Q: The target is the bacterial entry named phage tail assembly chaperone protein, E, or 41 or 14, possibly just one domain of it.

Target sequence: MAYQIEVKQIKPFPVAEFEVTVSGKTQTTHIVSLEESYFKKLTEGRITAEKLVYLSFEFLLDREPNTSILKRFNLREINHYFPEYENEIVTMF

Starting nanobody: QVQLVETGGGSVQAGDSLTLSCAASERISSFALLGWYRQVPGKEREPVAALFVHSGRTNYADSVEGRFTISRDNAKNTMYLRMSSLKPEDTAVYYCAAMRLILASEEDVYWGQGTQVTVSS

Computed backbone of the complex, before any changes:
């Protein structure tokens, strides 16, 4: 299934927030929080925070429909549910 | 209000098998994620197994991979945890869990009351 993902930062670090709109069969909107320490640990500065959130939704949507994704969550939660996330996401930078 | 009721716990010997059941008060197809967690006294509750309802994906803790299987029966509104090759370190209170959406924090999870599993060496 093809999705369109739009990411907009709505709050700055140290705990950034992003509004993510996913358009597919059904449109959903999500608020994703991202702690600066987690962002730096994961990316080591190789990509922007907006790009990380975008790629993270590509990862999620390859596995689950947008209608199953919680409307508000912290990006660190992905690895708790998908243990391969941190290893795979860094290959997508 | 969602109610989850675990059954099937008990005392067994190392190497034995045991199957836990969790009956739900509503259709389990209304959830995005089903799971089992366990807790040893003095430690935090930890995930054991998860079943993603839409994709059928399953995840297991490293310590139980290859030994435990999560499954469901939609007609009976019941999820299961089949535990084989049980070890003393599997001794814990086991909780079934359900979430309407994935990536939830603990406060967004429906929990059962727990069932004790004790594995003797």
């Amino acid at each position: 299934m093809a999705y369109q993902i739009e990411v907009k930062q709505i709050k700055p670090f140290p705990v950034a927030e992003f509004e993510v709109t996913v358009s597919g069969k059904t449109q959903t909107t999500h608020i994703v929080s991202l702690e600066e320490s987690y962002f730096k640990k994961l990316t080591e500065g190789r990509i922007t925070a907006e790009k990380l959130v975008y790629l993270s939704f590509e990862f999620l949507l390859d596995r689950e429909p947008n209608t199953s994704i919680l409307k508000r969550f912290n990006l660190r939660e992905i690895n708790h549910y998908f243990p391969e996330y941190e290893n795979e996401i860094v290959t997508m930078f | 209000q969602v109610q989850l009721v675990e059954t099937g716990g008990g005392s067994v010997q190392a190497g034995d098998s045991l199957t836990l059941s969790c009956a739900a008060s509503e259709r389990i197809s209304s959830f995005a994620l089903l799971g089992w967690y366990r807790q040893v006294p003095g430690k935090e509750r930890e995930p054991v197994a998860a079943l993603f309802v839409h994709s059928g994906r399953t995840n297991y803790a490293d310590s139980v991979e290859g030994r435990f299987t999560i499954s469901r029966d939609n007609a009976k509104n019941t999820m299961y945890l089949r535990m084989s090759s049980l070890k003393p370190e599997d001794t814990a209170v086991y909780y079934c869990a359900a979430m309407r959406l994935i990536l939830a924090s603990e406060e967004d999870v429906y929990w059962g009351q727990g069932t004790q599993v004790t594995v003797s060496s």

A: All structures and binding outcomes here come from computational prediction, not laboratory measurement.

Q: With each chain numbered sequentially, the first candidate is p.Leu33Arg/p.Ser55Pro. In CDR1, Leu33 rests against target Tyr81; in CDR2, Ser55 hydrogen-bonds to target Glu64. What happens?

A: Predicted affinity is far lower, and the complex cannot be modelled reliably. Arginine brings charge to a hydrophobic contact and proline cannot donate a hydrogen bond, so either could be responsible. The starting nanobody remains the working design.

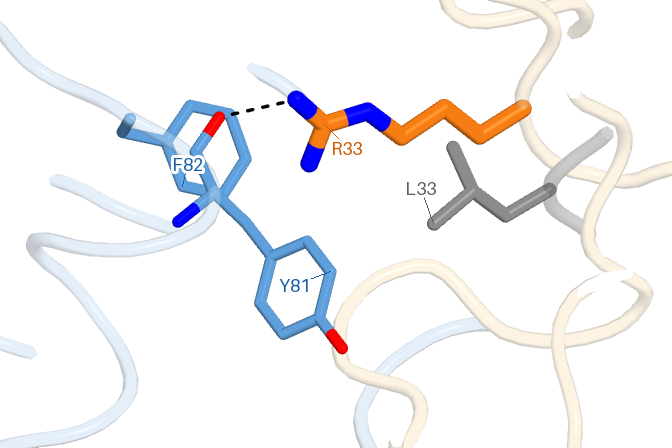
The p.Leu33Arg site beside target Tyr81 and Phe82, with the old side chain gray, the new one orange and target residues blue. Only one of the repeated predictions is pictured each time, with dashes for its possible hydrogen bonds; only those that persist from model to model count as bonds in the text.

Q: What about p.His54Arg/p.Ile102Glu/p.Leu103Asn? His54 touches target Pro65. In CDR3, Ile102 contacts target Glu64, Ile69 and Phe82 and pairs its backbone with Ser68 and Leu70, while Leu103 sits against target Leu60, Phe73, Ile78 and Tyr81.

A: It scores far below the working design, with no dependable binding arrangement. Two polar side chains facing a largely hydrophobic patch are a plausible cause.

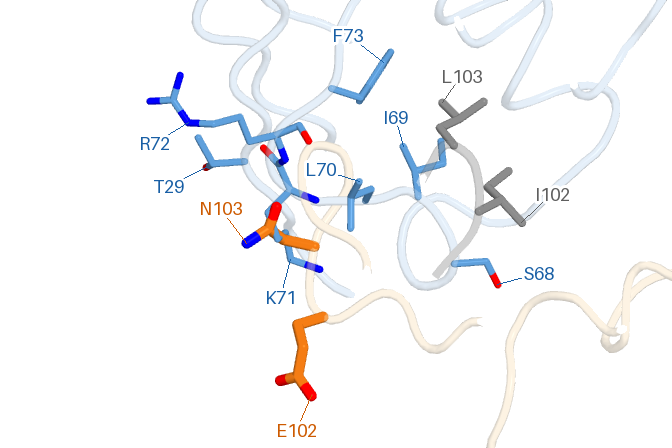
Substitutions p.Leu103Asn and p.Ile102Glu, overlaid on the earlier pose near target Ile69, Leu70 and Phe73.

Q: And p.Arg57Asp? This CDR2 arginine lies on target Phe82 and forms a salt bridge with Glu84, though it is also near the target's positive Arg63.

A: The predicted effect is strongly negative, leaving the binder's placement uncertain. Aspartate is much shorter and may turn attraction to target Glu84 into repulsion.

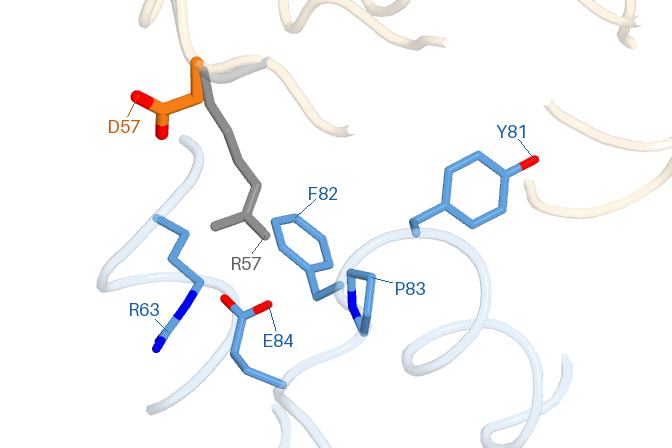
Substitution p.Arg57Asp, overlaid on the earlier pose near target Arg63, Phe82 and Glu84.

Q: Ala104 in CDR3 hydrogen-bonds through its backbone to target Tyr81. How does p.Ala104Leu fare?

A: It is a much poorer predicted binder, without a trustworthy pose. Leucine has the same backbone groups, so its bulk probably crowds the site or shifts the loop.

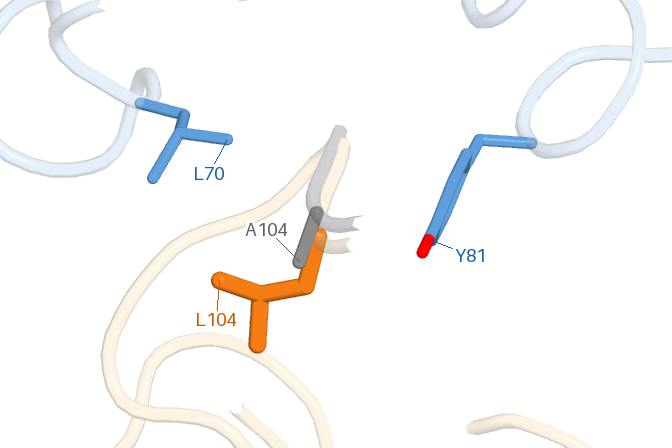
The p.Ala104Leu site with target Leu70 and Tyr81.

Q: Next is p.Ser55Leu/p.Leu101Phe/p.Ile102Val. Ser55 bonds to target Glu64, Leu101 in CDR3 covers target Ser68, Ile69 and Leu70, and Ile102 reaches target Glu64, Ile69 and Phe82.

A: Predicted affinity is about the same, so the working design stays. Leu55 trades the hydrogen bond for contact with target Arg63, and Phe101 keeps leucine's partners. Val102 retains only target Glu64 and the backbone bond to Ser68, while binder Phe52 and Arg57 also lose some packing. Gains may be offsetting losses.

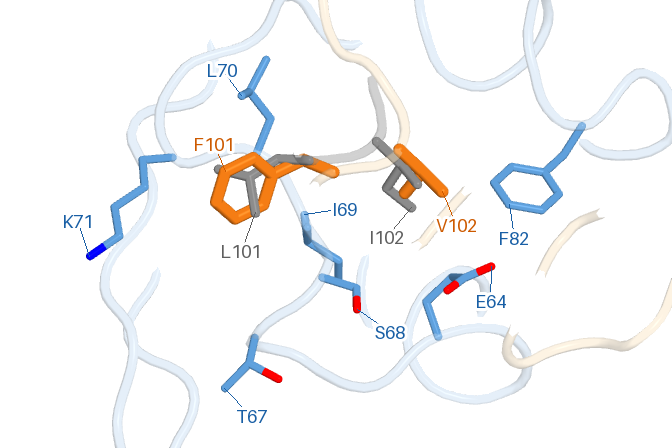
Substitutions p.Ile102Val and p.Leu101Phe with target Glu64, Ser68, Ile69, Leu70 and Phe82.

Q: What does p.Ala32Val/p.Asn59Lys/p.Leu103Phe do? Ala32 in CDR1 grazes target Ser68, Asn59 in CDR2 bonds to the backbone of target Tyr81, and Leu103 occupies the hydrophobic patch.

A: It scores below the working design. Val32 now rests on target Ser68, Lys59 bonds to the backbone of target His80, and Phe103 adds target Ile69, Leu70 and Glu77. However, binder Met99, Leu101 and Ile102 lose their packing on target Tyr81, Ile69 and Glu64, respectively. The larger ring may displace its neighbors, though its effect is not isolated.

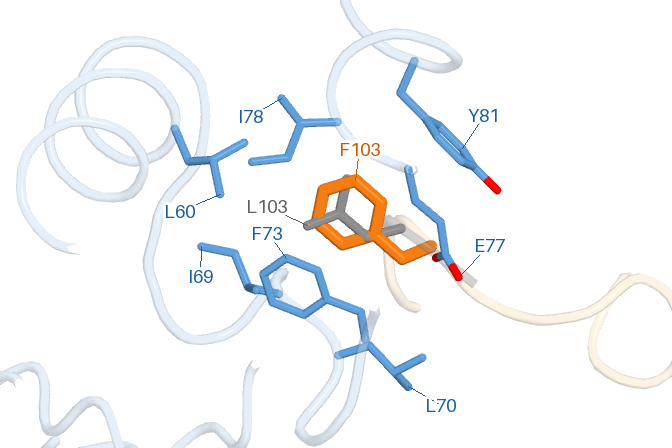
Substitution p.Leu103Phe among target Leu60, Ile69, Leu70, Phe73, Ile78 and Tyr81.

Q: How about p.Phe52Tyr/p.Asn59Tyr? Phe52 in CDR2 nestles against target Glu64, Tyr81 and Phe82, and Asn59 bonds to the target's Tyr81 backbone.

A: Predicted affinity is much lower, and no convincing complex emerges. One change adds a hydroxyl to a packed ring and the other replaces a small amide with a ring; this candidate cannot separate them.

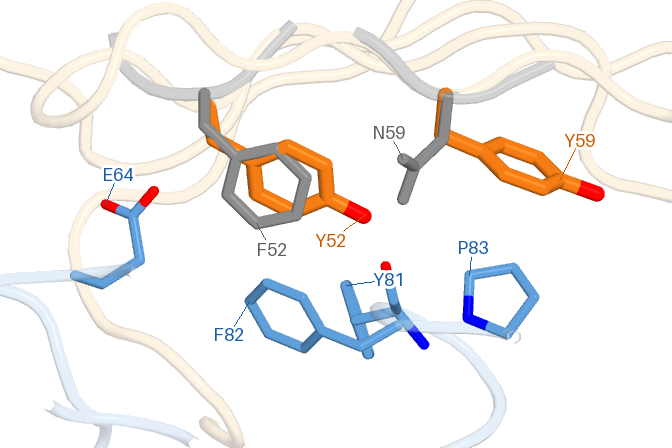
Substitutions p.Phe52Tyr and p.Asn59Tyr, overlaid on the earlier pose near target Glu64, Tyr81, Phe82 and Pro83.

Q: Ser29 in CDR1 has no consistent contact with the target. What follows from p.Ser29Asp?

A: The predicted effect is neutral, and the substitution is not kept. Asp29 makes no lasting contact either, which probably explains the indifference.

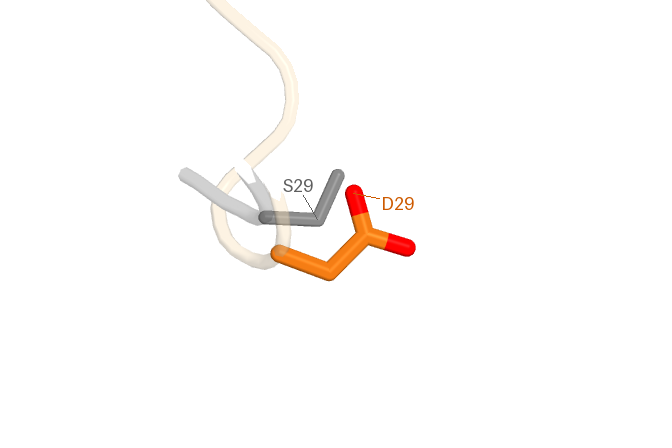
The p.Ser29Asp site, with no target residue close enough to be drawn.

Q: Val109 in CDR3 also lacks a regular target partner. What about p.Val109Phe?

A: This is a better predicted binder and becomes the working design. Phe109 just brushes target Tyr81, which also gains packing from binder Ile102 and a hydrogen bond with the backbone of binder Leu103. The ring may help mainly by settling CDR3 around that tyrosine.

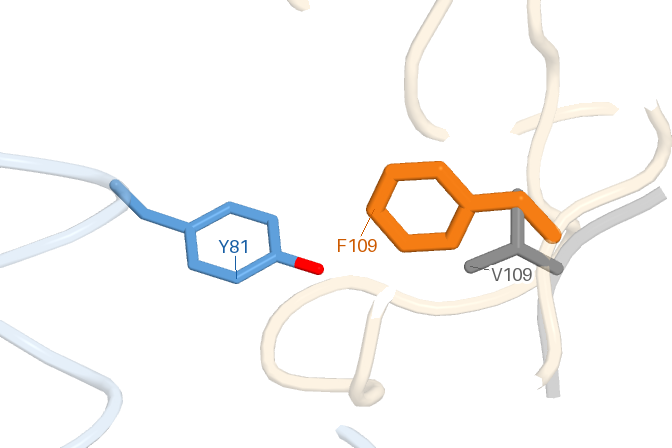
Substitution p.Val109Phe beside target Tyr81.

Q: Now p.Phe52Tyr comes alone, at the ring touching target Glu64, Tyr81 and Phe82. How does it compare?

A: It scores far below the working design. Tyr52 keeps all three partners and adds a hydrogen bond to the target's Tyr81 backbone, while binder Arg57 gains contact with target Arg63. These contacts do not explain the drop, though burying a hydroxyl may cost more than the bond returns. This substitution could account for the earlier double-tyrosine result.

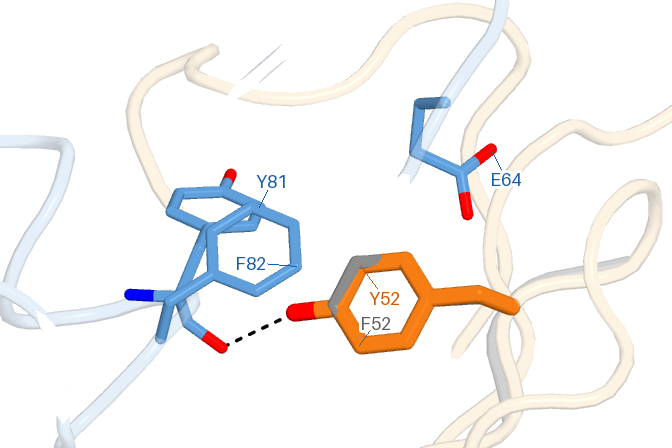
Substitution p.Phe52Tyr with target Glu64, Tyr81 and Phe82.

Q: And p.Arg57Lys/p.Ile102Glu? Arg57 meets target Phe82 and Glu84, while Ile102 now touches target Glu64, Ile69, Tyr81 and Phe82.

A: The predicted effect is heavily negative, with no reliable pose. Lysine preserves the charge, whereas Glu102 would put an acid among hydrophobic residues and beside target Glu64. That makes glutamate the likelier cause, although lysine may contribute.

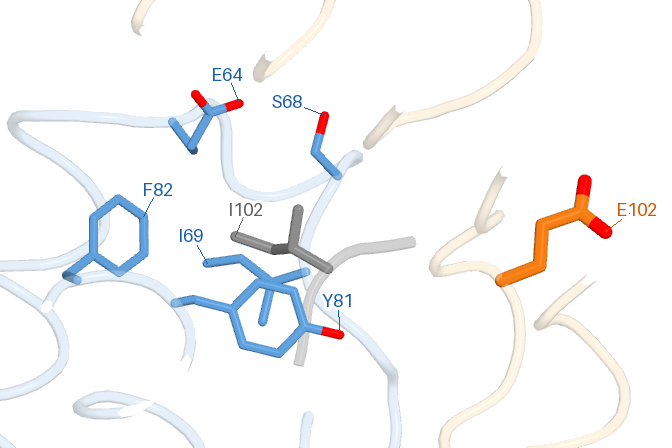
Substitution p.Ile102Glu, overlaid on the earlier pose near target Glu64, Ile69, Tyr81 and Phe82.

Q: Next comes p.Ala32Gln/p.Asn59Met/p.Leu103Met. Ala32 skims target Ser68, Asn59 bonds to the target's Tyr81 backbone, and Leu103 contacts target Leu60, Phe73, Ile78 and Tyr81.

A: This candidate is a far poorer predicted binder, and its position on the target is unresolved. Glutamine adds bulk, Met59 gives up the amide's bond, and Met103 is hydrophobic but differently shaped. Any of them could matter.

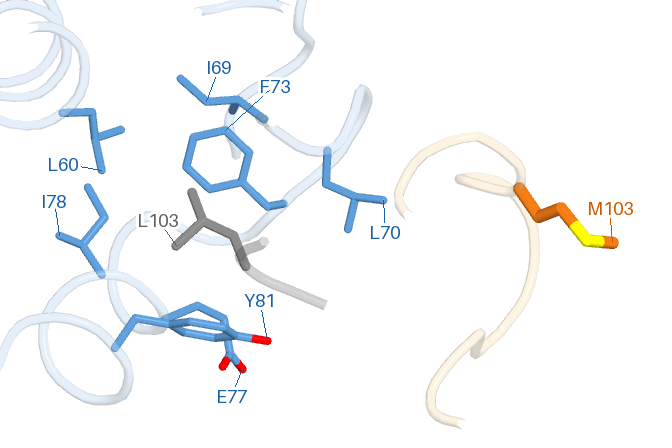
Substitution p.Leu103Met, overlaid on the earlier pose among target Leu60, Phe73, Ile78 and Tyr81.

Q: What of p.Arg57Val/p.Ala104Leu, replacing the arginine that pairs with target Glu84 and the alanine whose backbone bonds to target Tyr81?

A: Predicted affinity is far lower, again without a credible complex. Leu104 has already had that effect alone, so little can be inferred about Val57.

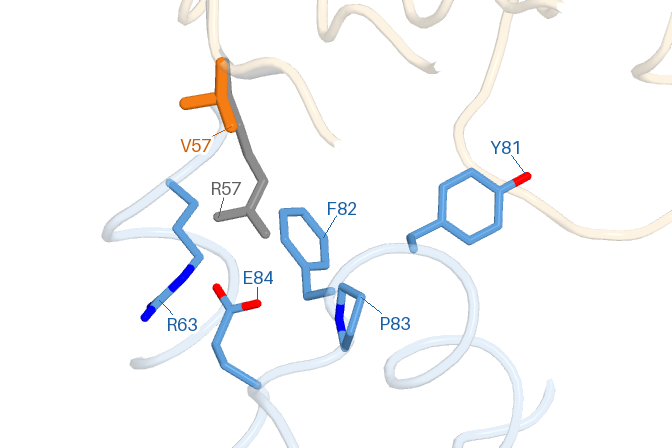
Substitution p.Arg57Val, overlaid on the earlier pose near target Arg63, Phe82 and Glu84.

Q: How does p.Leu33Tyr/p.Arg100Asp/p.Leu101His fare? Leu33 touches target Tyr81, Arg100 in CDR3 has no stable target contact, and Leu101 lies along target Ser68, Ile69 and Leu70.

A: It scores above the working design and replaces it. Tyr33 and His101 keep their predecessors' partners, and Asp100 remains unengaged. Binder Phe109 now packs fully on target Tyr81, and binder Ser105 hydrogen-bonds to target Glu77. A closer aromatic cluster around target Tyr81 may help, but no single substitution can be credited.

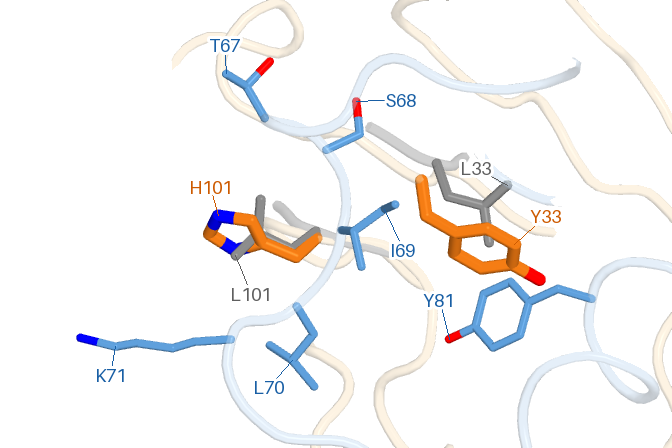
Substitutions p.Leu101His and p.Leu33Tyr with target Ser68, Ile69, Leu70 and Tyr81.

Q: Then there is p.Ala32Asn/p.Phe109Lys. Ala32 lightly touches target Ser68, and Phe109 leans on target Tyr81.

A: The predicted effect is sharply negative, and no pose can be trusted. Lysine removes a ring that earlier improved the prediction, and asparagine may also fit poorly in alanine's place.

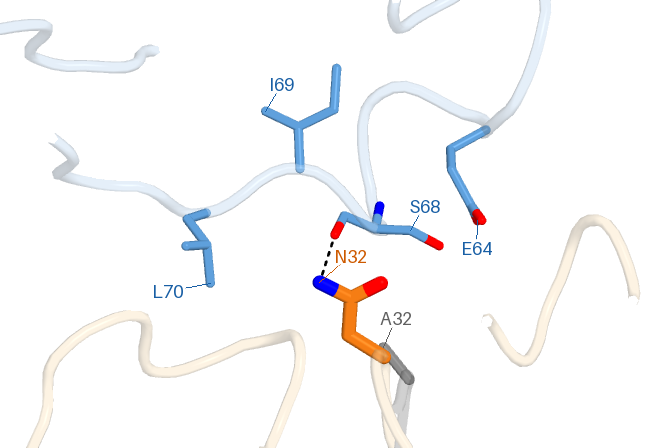
The p.Ala32Asn site near target Glu64, Ser68, Ile69 and Leu70.

Q: What about p.His54Phe/p.Arg57Gly/p.Asn59Arg? His54 contacts target Pro65, Arg57 now lies against target Arg63, and Asn59 bonds to the target's Tyr81 backbone.

A: It scores far below the working design, with no well-defined complex. Glycine removes a long side chain and may loosen CDR2, but the other two changes prevent a firm attribution.

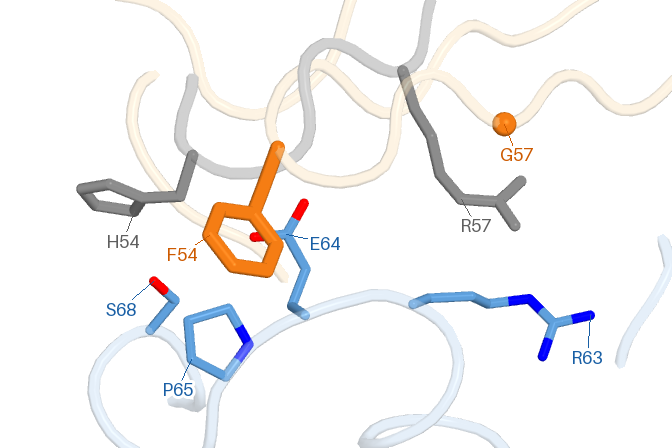
Substitutions p.His54Phe and p.Arg57Gly near target Arg63, Glu64 and Pro65.

Q: And p.Asn59Thr/p.Leu103Val? Asn59 has that same backbone partner, and Leu103 touches target Leu60, Phe73, Glu77, Ile78 and Tyr81.

A: This is a much poorer predicted binder. Thr59 has no consistent contact, Val103 reaches only target Phe73 and Ile78, and binder Ser105 loses its bond to target Glu77. Both new side chains seem too short to reach all the former partners.

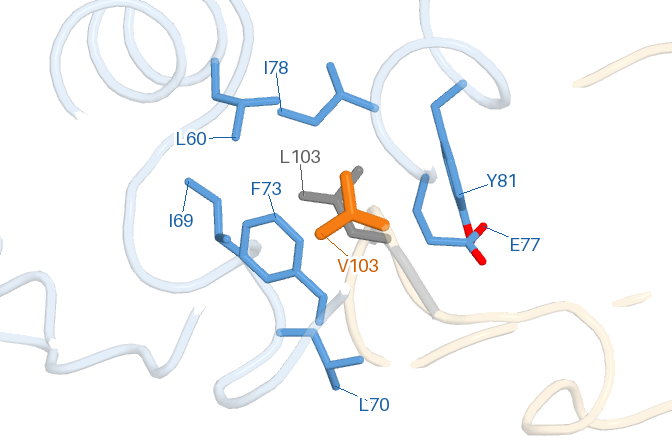
Substitution p.Leu103Val among target Leu60, Phe73, Glu77, Ile78 and Tyr81.

Q: What happens with p.His54Lys/p.Asn59Tyr, where His54 rests on target Pro65 and Asn59 bonds to the target's Tyr81 backbone?

A: Predicted affinity is higher, making this the working design. Lys54 keeps target Pro65, while Tyr59 lies across target Phe82, Pro83 and Glu84 and hydrogen-bonds to Glu84. Binder Ser105 loses its bond to target Glu77. The tyrosine's broader contact plausibly helps, though lysine may share the credit.

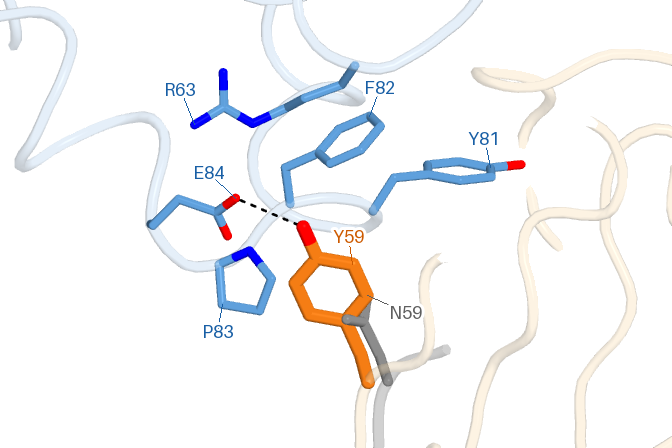
Substitution p.Asn59Tyr with target Tyr81, Phe82, Pro83 and Glu84.

Q: Which design is best overall?

A: That last candidate, a far better predicted binder than the start, with a confidently modelled interface. It carries p.Leu33Tyr/p.His54Lys/p.Asn59Tyr/p.Arg100Asp/p.Leu101His/p.Val109Phe.

Final sequence: QVQLVETGGGSVQAGDSLTLSCAASERISSFAYLGWYRQVPGKEREPVAALFVKSGRTYYADSVEGRFTISRDNAKNTMYLRMSSLKPEDTAVYYCAAMDHILASEEDFYWGQGTQVTVSS

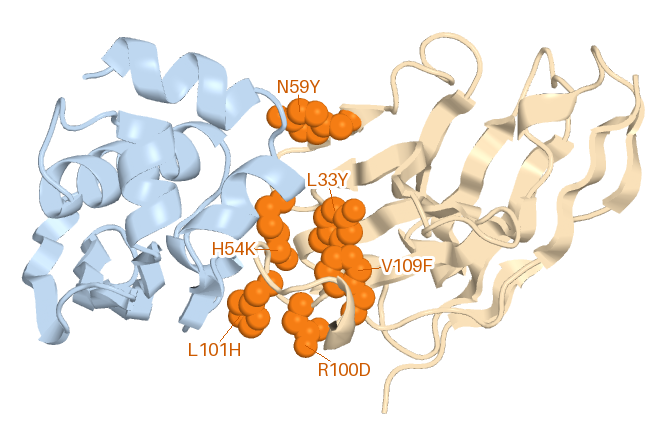
The whole final complex, with the target pale blue, the binder pale orange and side chains that differ from the start as orange spheres.

Q: What does this target want from a binder?

A: The predictions favor a hydrophobic CDR3 core: Leu103 against target Leu60, Phe73, Ile78 and Tyr81, and Ile102 against target Ile69 and Phe82, with backbone bonds to target Ser68 and Leu70. They also favor surrounding target Tyr81 with the binder's aromatic Tyr33, Phe52 and Phe109, with a small Ala104 bonding through its backbone.

In CDR2, the favored design has Tyr59 across target Phe82 to Glu84, Lys54 on target Pro65 and Ser55 bonded to target Glu64. It retains Arg57, since every candidate replacing it scores far lower even though the final model lacks its salt bridge. Binder position 101 accommodates leucine, phenylalanine or histidine.

The clearest things to avoid in the binder are tyrosine at 52, aspartate at 57 and leucine at 104, each strongly unfavorable alone. On evidence from combined substitutions, the predictions also disfavor charge at 102 or 109 and replacing Leu103. Extra contacts alone do not ensure higher predicted affinity.